Mutations in a nanobody against a Micromonospora DUF551 domain-containing protein

The target is a DUF551 domain-containing protein from Micromonospora.

Target sequence: MSAVELDLDAISSDLDEVRANVAHAEAQHNPHALTALHAADALIAEVRRLRAELDDARPKILTTEPGPEVTAVWDCDGDKWTRHPEGWQRGPFGRLYPWGHVLIWAPITAAPRPTAAGR

Starting nanobody, numbered sequentially along the chain: EVQLVESGGGLVQAGGSLRLSCAASGFSLDTTDNYWYRQAPGKEREWVAAISSGGRTKYADSVKGRFTISRDNSKNTVYLQMNSLKPEDTAVYYCNVRYESWGVPAQEYWGQGTQVTVSS

Co-folded model of the target and the binder:
Amino acid sequence: MSAVELDLDAISSDLDEVRANVAHAEAQHNPHALTALHAADALIAEVRRLRAELDDARPKILTTEPGPEVTAVWDCDGDKWTRHPEGWQRGPFGRLYPWGHVLIWAPITAAPRPTAAGR
Amino acid sequence: EVQLVESGGGLVQAGGSLRLSCAASGFSLDTTDNYWYRQAPGKEREWVAAISSGGRTKYADSVKGRFTISRDNSKNTVYLQMNSLKPEDTAVYYCNVRYESWGVPAQEYWGQGTQVTVSS
């Protein structure tokens, strides 16, 4: 089941219009309206913060060959490729291939990814 | 003896279609990764399309949406359907098969190639 993603920029813009429409007469004299607008702003900021935190937790997708400190990568099927001096090996018995061949099976990550098959 | 034989190349006008075949003998394709590569004159060989043993397909950006790789295990043959051909698709097309099995060293085979020429 996919969730509908909130468009925080559109919501924030709508709140700015509400604020503008109320500002001249009612918002200055209604503490609940100001409190509600401040709470909405705080909630939007928290959702943005949580979304950024979630994005930072994802394994980074590699497009260029990583430096020598990275000795293993994982392909789109969750198969592990191990670095050797002459190239990359898929599994324990595969041939050695250059990075360009590994990229055929992108996206490639430097950490194992959760897979639907692997749960 | 293991062999890969490509066929189906030829001359076609831009916008046209060709279907390349790569027939394997001496081994079964149903547990292999299969690839198409191409090499234009004066250029390095470049990857075009791949199909894994499990049937997942991958394509180079330059051919996505126009080319389709498939495998028919009953005929031991890999195909490349090429639609909406452009002059820049002109090249020799090579079939490549890679397979590995538990306890057996991985093997790789190449065909001799088939010429595709796309005229404007």

Every structure and every outcome below is computed by a prediction model, not measured, and may not reflect real binding.

1. The first round makes three mutations in the nanobody: D33→E and G54→K in CDR1 and CDR2, and W102→Y in CDR3. In the starting design, D33 forms a salt bridge with the target's R90, G54 has no lasting contact, and W102 only grazes the target's F93. What does the trio do to predicted binding?

Result: Predicted binding is improved, and all three mutations enter the baseline. E33 keeps the salt bridge with R90 and also rests against W105, while Y102 settles against F93. Y35 of the binder gains a hydrogen bond to H101. K54 still has no steady partner. The longer acid at 33 may help by reaching more of the target, but the three changes are not separated.

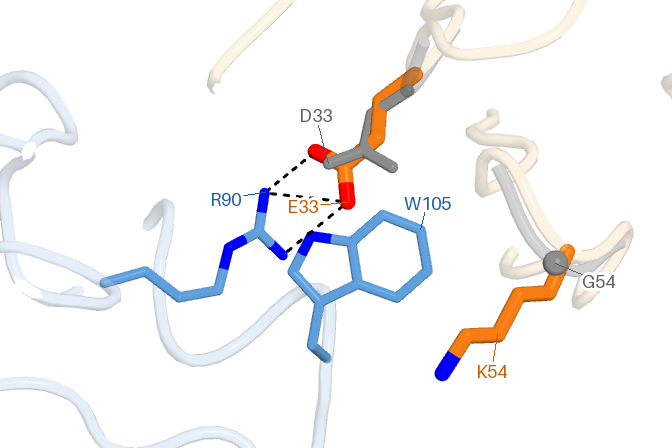
Close-up of D33→E and G54→K with target residues R90 and W105; the old side chains are gray, the new ones orange and the target's residues blue. Only one of the repeated predictions is pictured each time, with dashes for its possible hydrogen bonds; the description keeps to bonds found in a majority of the models.

2. Now CDR3 receives R98→D and G103→P. R98 lies against the target's Y97 and H101, with a hydrogen bond to H101; G103 makes only slight contact with F93. Can an acid replace a base here?

Result: The pair is computed to be favorable, and both mutations join the baseline. D98 gives up H101 but sits against R95 and Y97, with a hydrogen bond to Y97. P103 has no steady contact, and K54 now forms a salt bridge with the target's D79. A likely reason is charge: an acid suits the neighborhood of R95 better than a second arginine does.

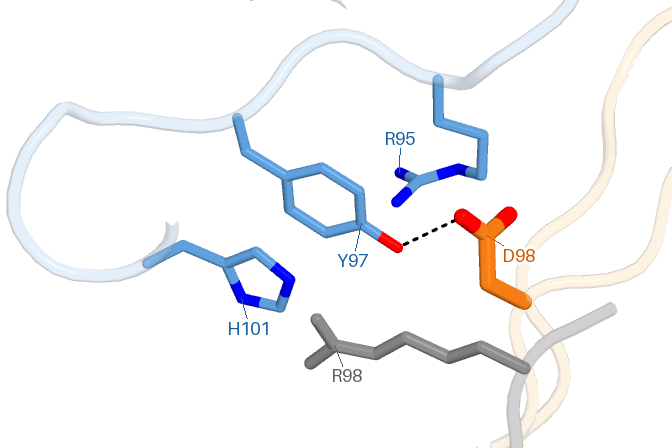
Close-up of R98→D with target residues R95, Y97 and H101.

3. This round trims two side chains, S52→A in CDR2 and Y102→L in CDR3. S52 rests on the target's W105 and Y102 on its F93. How much do the two hydroxyl groups and the aromatic ring matter?

Result: Predicted binding is essentially unchanged, so the baseline keeps S52 and Y102. A52 still touches W105 and L102 still touches F93. Both replacements are small or nonpolar enough to preserve these contacts, which probably explains the even outcome.

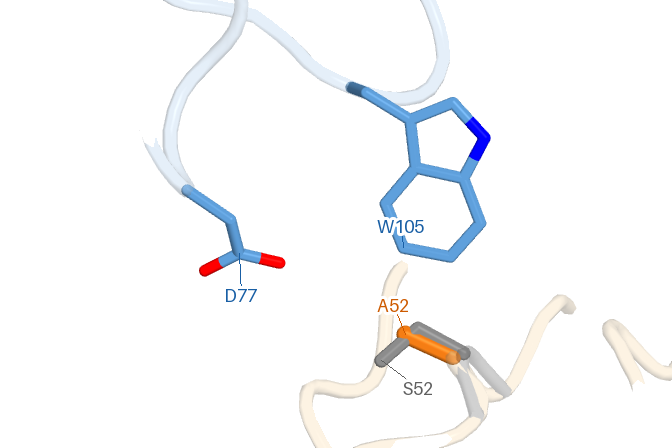
Close-up of S52→A with target residues D77 and W105.

4. CDR2 is changed at neighboring positions, I51→V and S52→W. I51 makes marginal contact with W105, whereas S52 sits directly against it. Would a large aromatic at 52 pair well with the target's tryptophan?

Result: The modelled interaction gets much weaker, and neither mutation is kept. The model no longer places the binder reliably, so no new contacts can be read for V51 or W52. The bulk of tryptophan, where a small serine fitted, is the likelier problem, since I51→V is a mild change; the two were not tried apart.

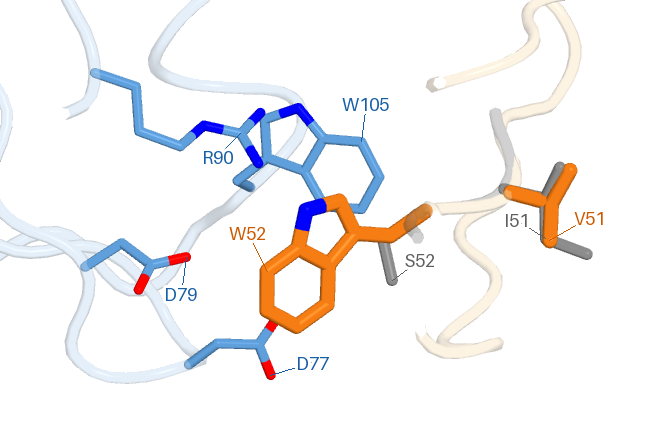
Close-up of S52→W and I51→V with target residues D77, D79, R90 and W105.

5. Next come T31→D in CDR1 and R56→T in CDR2. T31 has no steady target contact. R56 lies against C76 and D77 and forms a salt bridge with D77. What happens when that charged pairing is given up?

Result: Predicted binding is improved, and D31 and T56 are carried forward. T56 replaces the salt bridge with a hydrogen bond to D77, and D31 still touches nothing steadily. The listed contacts do not explain the gain, nor do they show which mutation brings it.

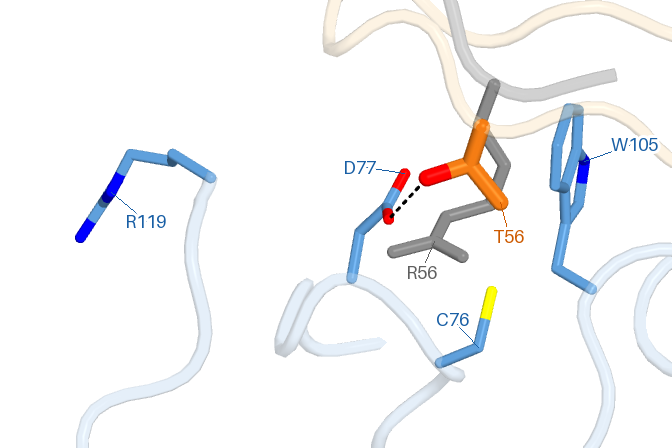
Close-up of R56→T with target residues C76, D77, W105 and R119.

6. Position 52 returns with S52→M, alongside Y102→R. In the current baseline S52 rests on W105 and hydrogen-bonds to D77, while Y102 lies against F93. Does a long, flexible side chain fare differently at 52?

Result: The pair is computed to be strongly unfavorable and is dropped. M52 touches D77, R90 and W105, and A106 of the binder gains contact with R95, yet R102 has only a glancing touch on F93 and K54 loses its packing against D77. More contacts at 52 do not help here; the larger side chain may crowd the site, though R102 could also contribute.

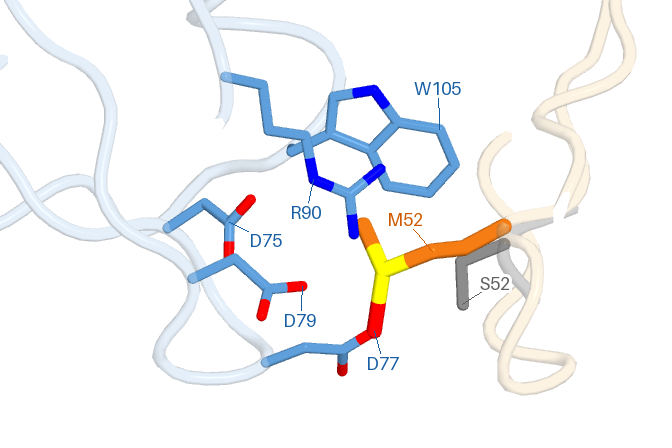
Close-up of S52→M with target residues D75, D77, D79, R90 and W105.

7. Two CDR3 residues that both lie against the target's F93 are changed together: E100→N, which removes a negative charge, and Y102→L, which removes an aromatic ring. Is F93 a contact the design depends on?

Result: Predicted binding holds level, and the baseline stays as it was. N100 makes only faint contact with R90, F93 and G94, and L102 only faint contact with F93. The likely reading is that packing against F93 contributes little.

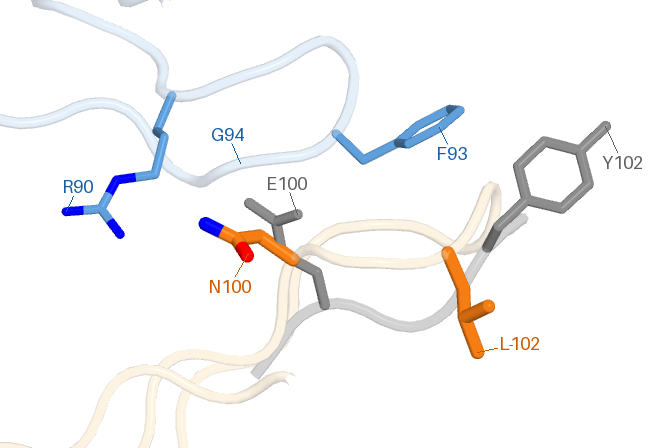
Close-up of E100→N and Y102→L with target residues R90, F93 and G94.

8. This round combines Y35→S in CDR1 with K54→E in CDR2. Y35 lies against H101, I104 and W105 and hydrogen-bonds to H101 and W105. K54 packs against D77 and forms a salt bridge with D79. What follows when a ring is lost and a charge is reversed?

Result: Predicted binding is greatly reduced, and both mutations are rejected. S35 keeps no steady contact. E54 still lies against D77, but its negative charge now sits near both D77 and D79; E33 picks up a hydrogen bond to H101. Losing the large aromatic and placing acid beside acid are both plausible causes, and the round cannot divide the blame.

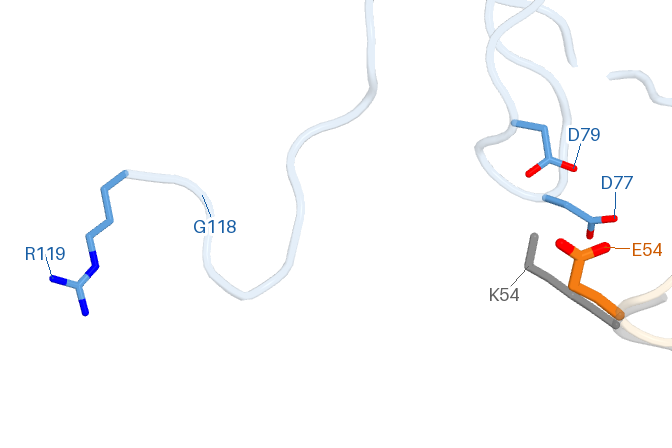
Close-up of K54→E with target residues D77, D79, G118 and R119.

9. Here a single mutation stands alone, Y102→V in CDR3. Y102 rests against the target's F93. What is the tyrosine worth by itself?

Result: Predicted binding is unchanged, so Y102 stays. V102 has only a slight touch on F93, while E100 gains contact with R90. With nothing else mutated, this suggests that a large aromatic at 102 is not essential.

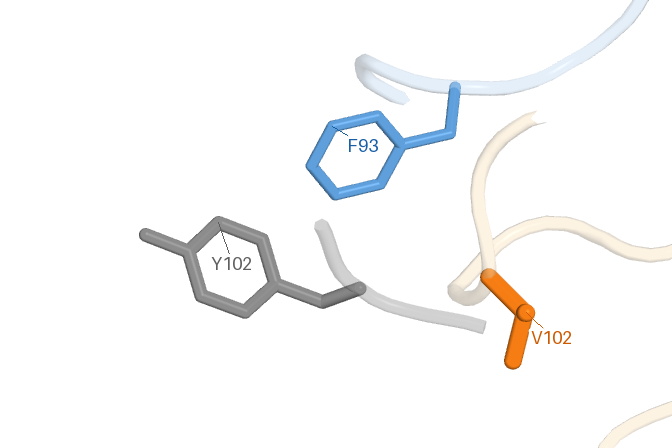
Close-up of Y102→V with target residue F93.

10. A50→R in CDR2 is paired with Y102→H in CDR3. A50 is a small residue seated against W105, and Y102 lies against F93. Is there room, or use, for a long positive side chain at 50?

Result: The modelled interaction becomes far weaker, and neither mutation is retained. The binder's placement is too uncertain for contacts to be assigned to R50 or H102. Arginine is probably too large for alanine's place beside W105, although H102 was changed at the same time.

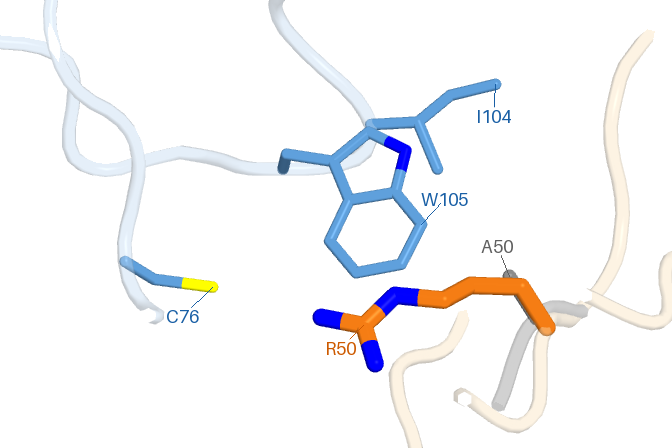
Close-up of A50→R with target residues C76, I104 and W105.

11. Another single mutation follows, Y99→S in CDR3. Y99 has no steady contact with the target, but its neighbors V97 and D98 lie close to the target's loop. Can a residue that touches nothing still matter?

Result: The mutation is computed to be favorable, and S99 enters the baseline. Its backbone now hydrogen-bonds with the backbone of G94. V97 gains a hydrogen bond to R95 through its own backbone, and D98 adds contact with G94 and a side-chain hydrogen bond to the backbone of R95. Perhaps the smaller residue lets this part of CDR3 sit closer to the target.

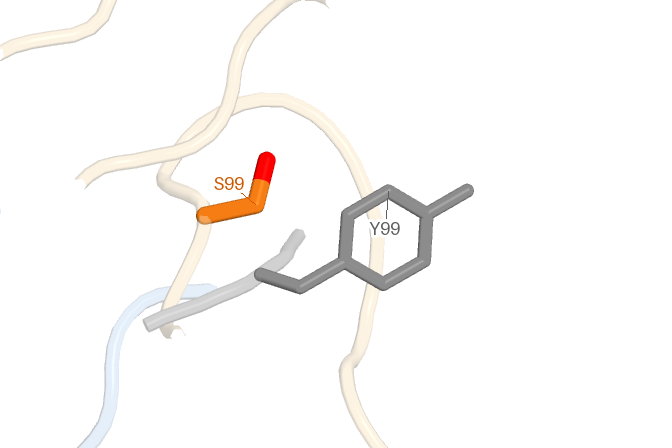
Close-up of Y99→S; no target residue is close enough to be drawn.

12. Three mutations arrive together: K54→G, D98→I and Y102→W. K54 packs against D77, hydrogen-bonds to its backbone and forms a salt bridge with D79. D98 lies against G94, R95 and Y97, with a salt bridge to R95 and hydrogen bonds to Y97 and the backbone of R95. Y102 now only skims F93. Can a bigger aromatic make up for two lost charges?

Result: Predicted binding drops sharply, and all three are discarded. G54 touches nothing and I98 has only weak contact with R95 and Y97. W102 does lie against F93, A106 gains a backbone hydrogen bond with F93, and E108 gains a salt bridge with R95, but the backbone hydrogen bonds of V97 and S99 disappear. The lost charge pairings probably outweigh these gains.

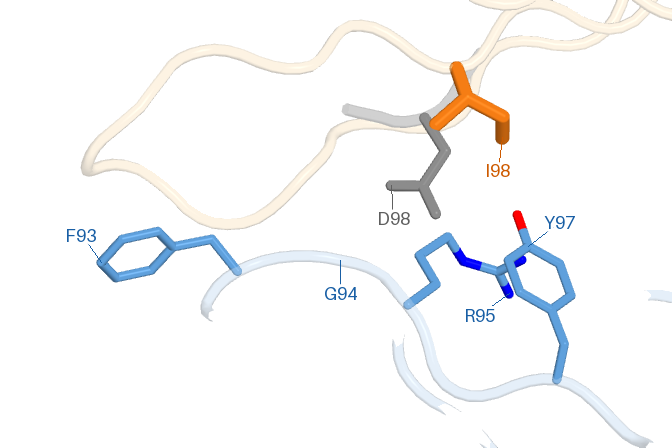
Close-up of D98→I with target residues F93, G94, R95 and Y97.

13. Three larger aromatics are introduced: I51→Y in CDR2, and V97→W and P103→F in CDR3. I51 is at the margin of W105, V97 hydrogen-bonds to R95 through its backbone, and P103 rests on F93. Does added ring surface help?

Result: The trio is computed to be unfavorable, and the baseline stands. Y51 still meets W105 only marginally, and W97 and F103 have no steady contact. Y102 moves onto F93, but S99 loses its backbone hydrogen bond with G94. The added bulk may disturb the loop, though no one mutation can be singled out.

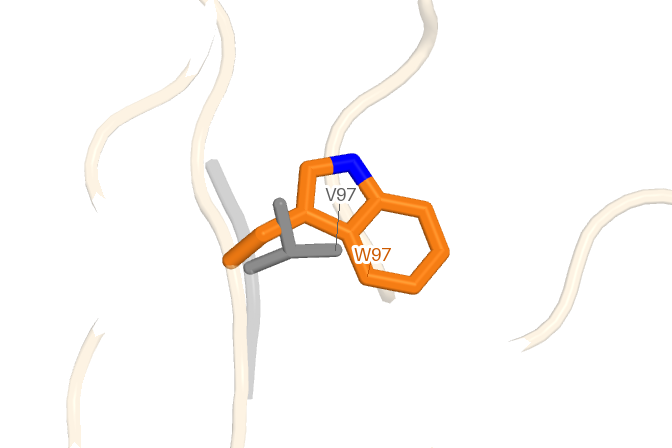
Close-up of V97→W; no target residue is close enough to be drawn.

14. Late CDR3 is altered by P105→R and Y109→N. P105 makes slight contact with R95, and Y109 has no steady contact. Do these outlying positions influence the interface?

Result: Predicted binding is unchanged, and neither mutation is adopted. R105 and N109 touch nothing steadily. D98 loses its salt bridge with R95, yet no cost appears. Both positions probably lie too far out to matter much.

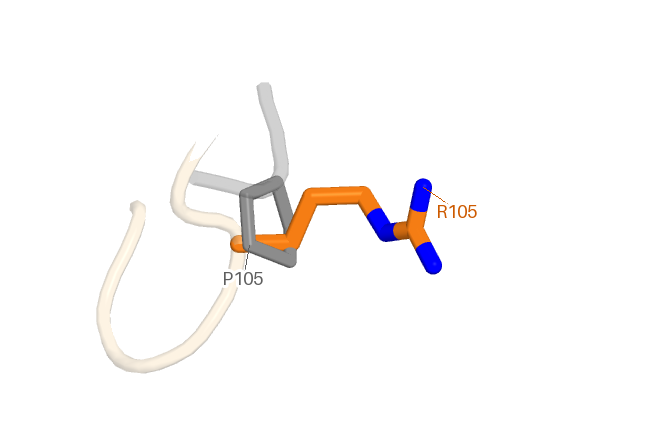
Close-up of P105→R; no target residue is close enough to be drawn.

15. Two conservative mutations are paired, S52→T and E100→D. S52 hydrogen-bonds to D77 and lies against W105. E100 lies against R90, with its negative charge uncomfortably near D79. Is so mild a change tolerated?

Result: The pair is computed to be strongly unfavorable, and S52 and E100 remain. Yet T52 and D100 show the same kinds of contact as the residues they replace. The contacts therefore do not explain the loss or assign it to either mutation.

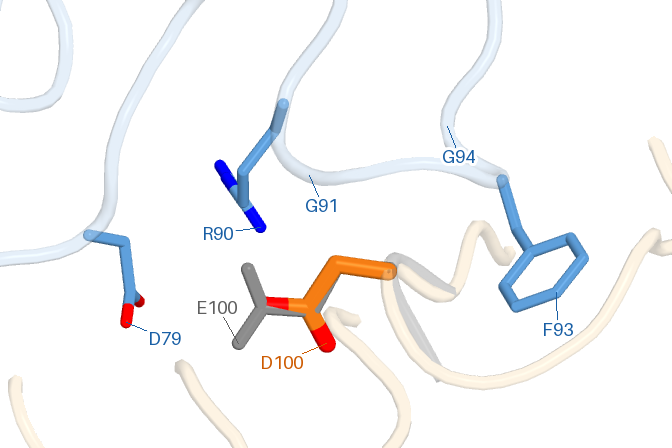
Close-up of E100→D with target residues D79, R90, G91, F93 and G94.

16. CDR3 is changed by D98→T and S101→V. D98 holds its salt bridge with R95, its hydrogen bonds to Y97 and the backbone of R95, and its packing against G94, R95 and Y97. S101 just reaches F93. Can a neutral polar residue stand in for the acid?

Result: Predicted binding is reduced, and the baseline is kept. T98 has only weak contact with R90 and Y97, V101 still just reaches F93, and S99 loses its backbone hydrogen bond with G94. Threonine carries no charge to pair with R95, a likely reason for the loss, though S101→V is not excluded.

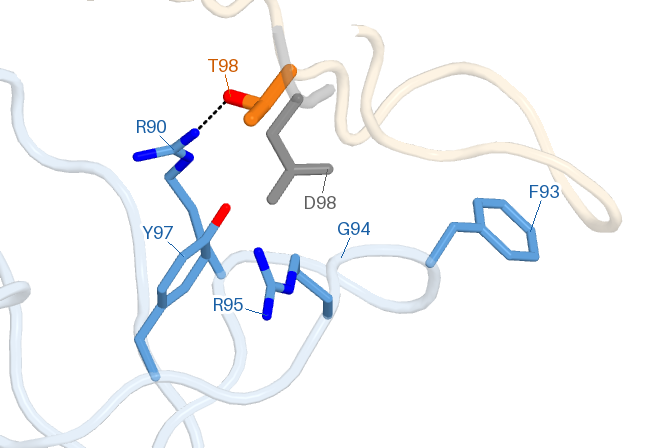
Close-up of D98→T with target residues R90, F93, G94, R95 and Y97.

17. K54→G in CDR2 is tried with P103→D in CDR3. K54 again offers its packing and backbone hydrogen bond at D77 and its salt bridge with D79, while P103 rests on F93. What remains when both contacts are altered?

Result: The modelled interaction is much weaker, and both mutations are refused. G54 and D103 have no steady contact. Y35 gains packing against I104, but V97 loses its backbone hydrogen bond to R95, and D98 loses its contact with G94 and its hydrogen bond to the backbone of R95. Glycine has no side chain to pair with D79, which probably accounts for part of the loss.

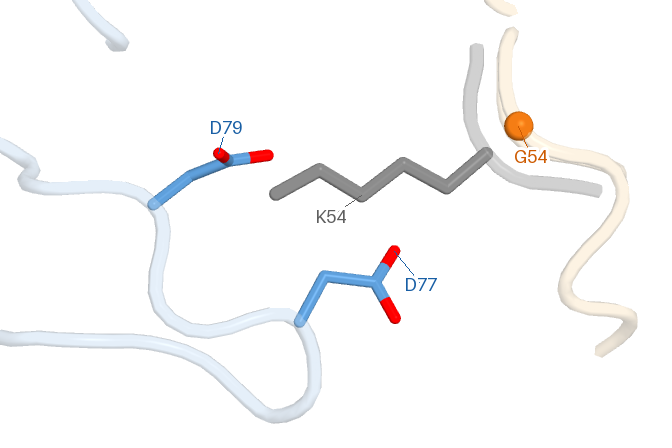
Close-up of K54→G with target residues D77 and D79.

The overall best is the baseline from round 11, carrying T31→D, D33→E, G54→K, R56→T, R98→D, Y99→S, W102→Y and G103→P. Its predicted binding is far better than that of the starting design.

Final nanobody: EVQLVESGGGLVQAGGSLRLSCAASGFSLDDTENYWYRQAPGKEREWVAAISSKGTTKYADSVKGRFTISRDNSKNTVYLQMNSLKPEDTAVYYCNVDSESYPVPAQEYWGQGTQVTVSS

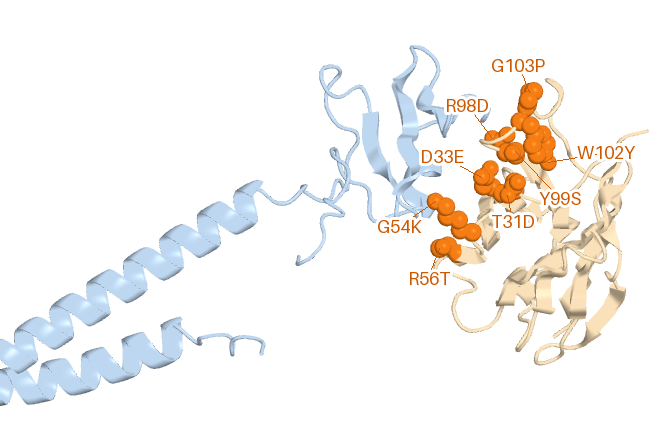
The whole final complex, with the target pale blue, the binder pale orange and the side chains that differ from the start shown as orange spheres.

What does this target want from a binder? The predictions favor matching its charges. An acid at 33 pairs with R90, and an acid at 98 pairs with R95; both replacements tried for D98 came out worse, though always with other mutations. A lysine at 54 answers D77 and D79, and every round that removed it lost heavily, again in company.

Around W105, the predictions favor small residues at 50 and 52. Alanine at 52 was tolerated, while threonine, methionine and tryptophan each appeared in a much weaker design, so bulk there is best avoided. Y35 offers an aromatic ring and hydrogen bonds to H101 and W105; its one replacement, by serine, came with a steep loss, shared with K54→E. At 56, threonine serves at least as well as arginine in the one round that tested it, alongside T31→D.

In CDR3, a small serine at 99 is the clearest single gain. Position 102 is forgiving, since valine alone changed nothing, so contact with F93 deserves less attention than the charged pairs and the space around W105.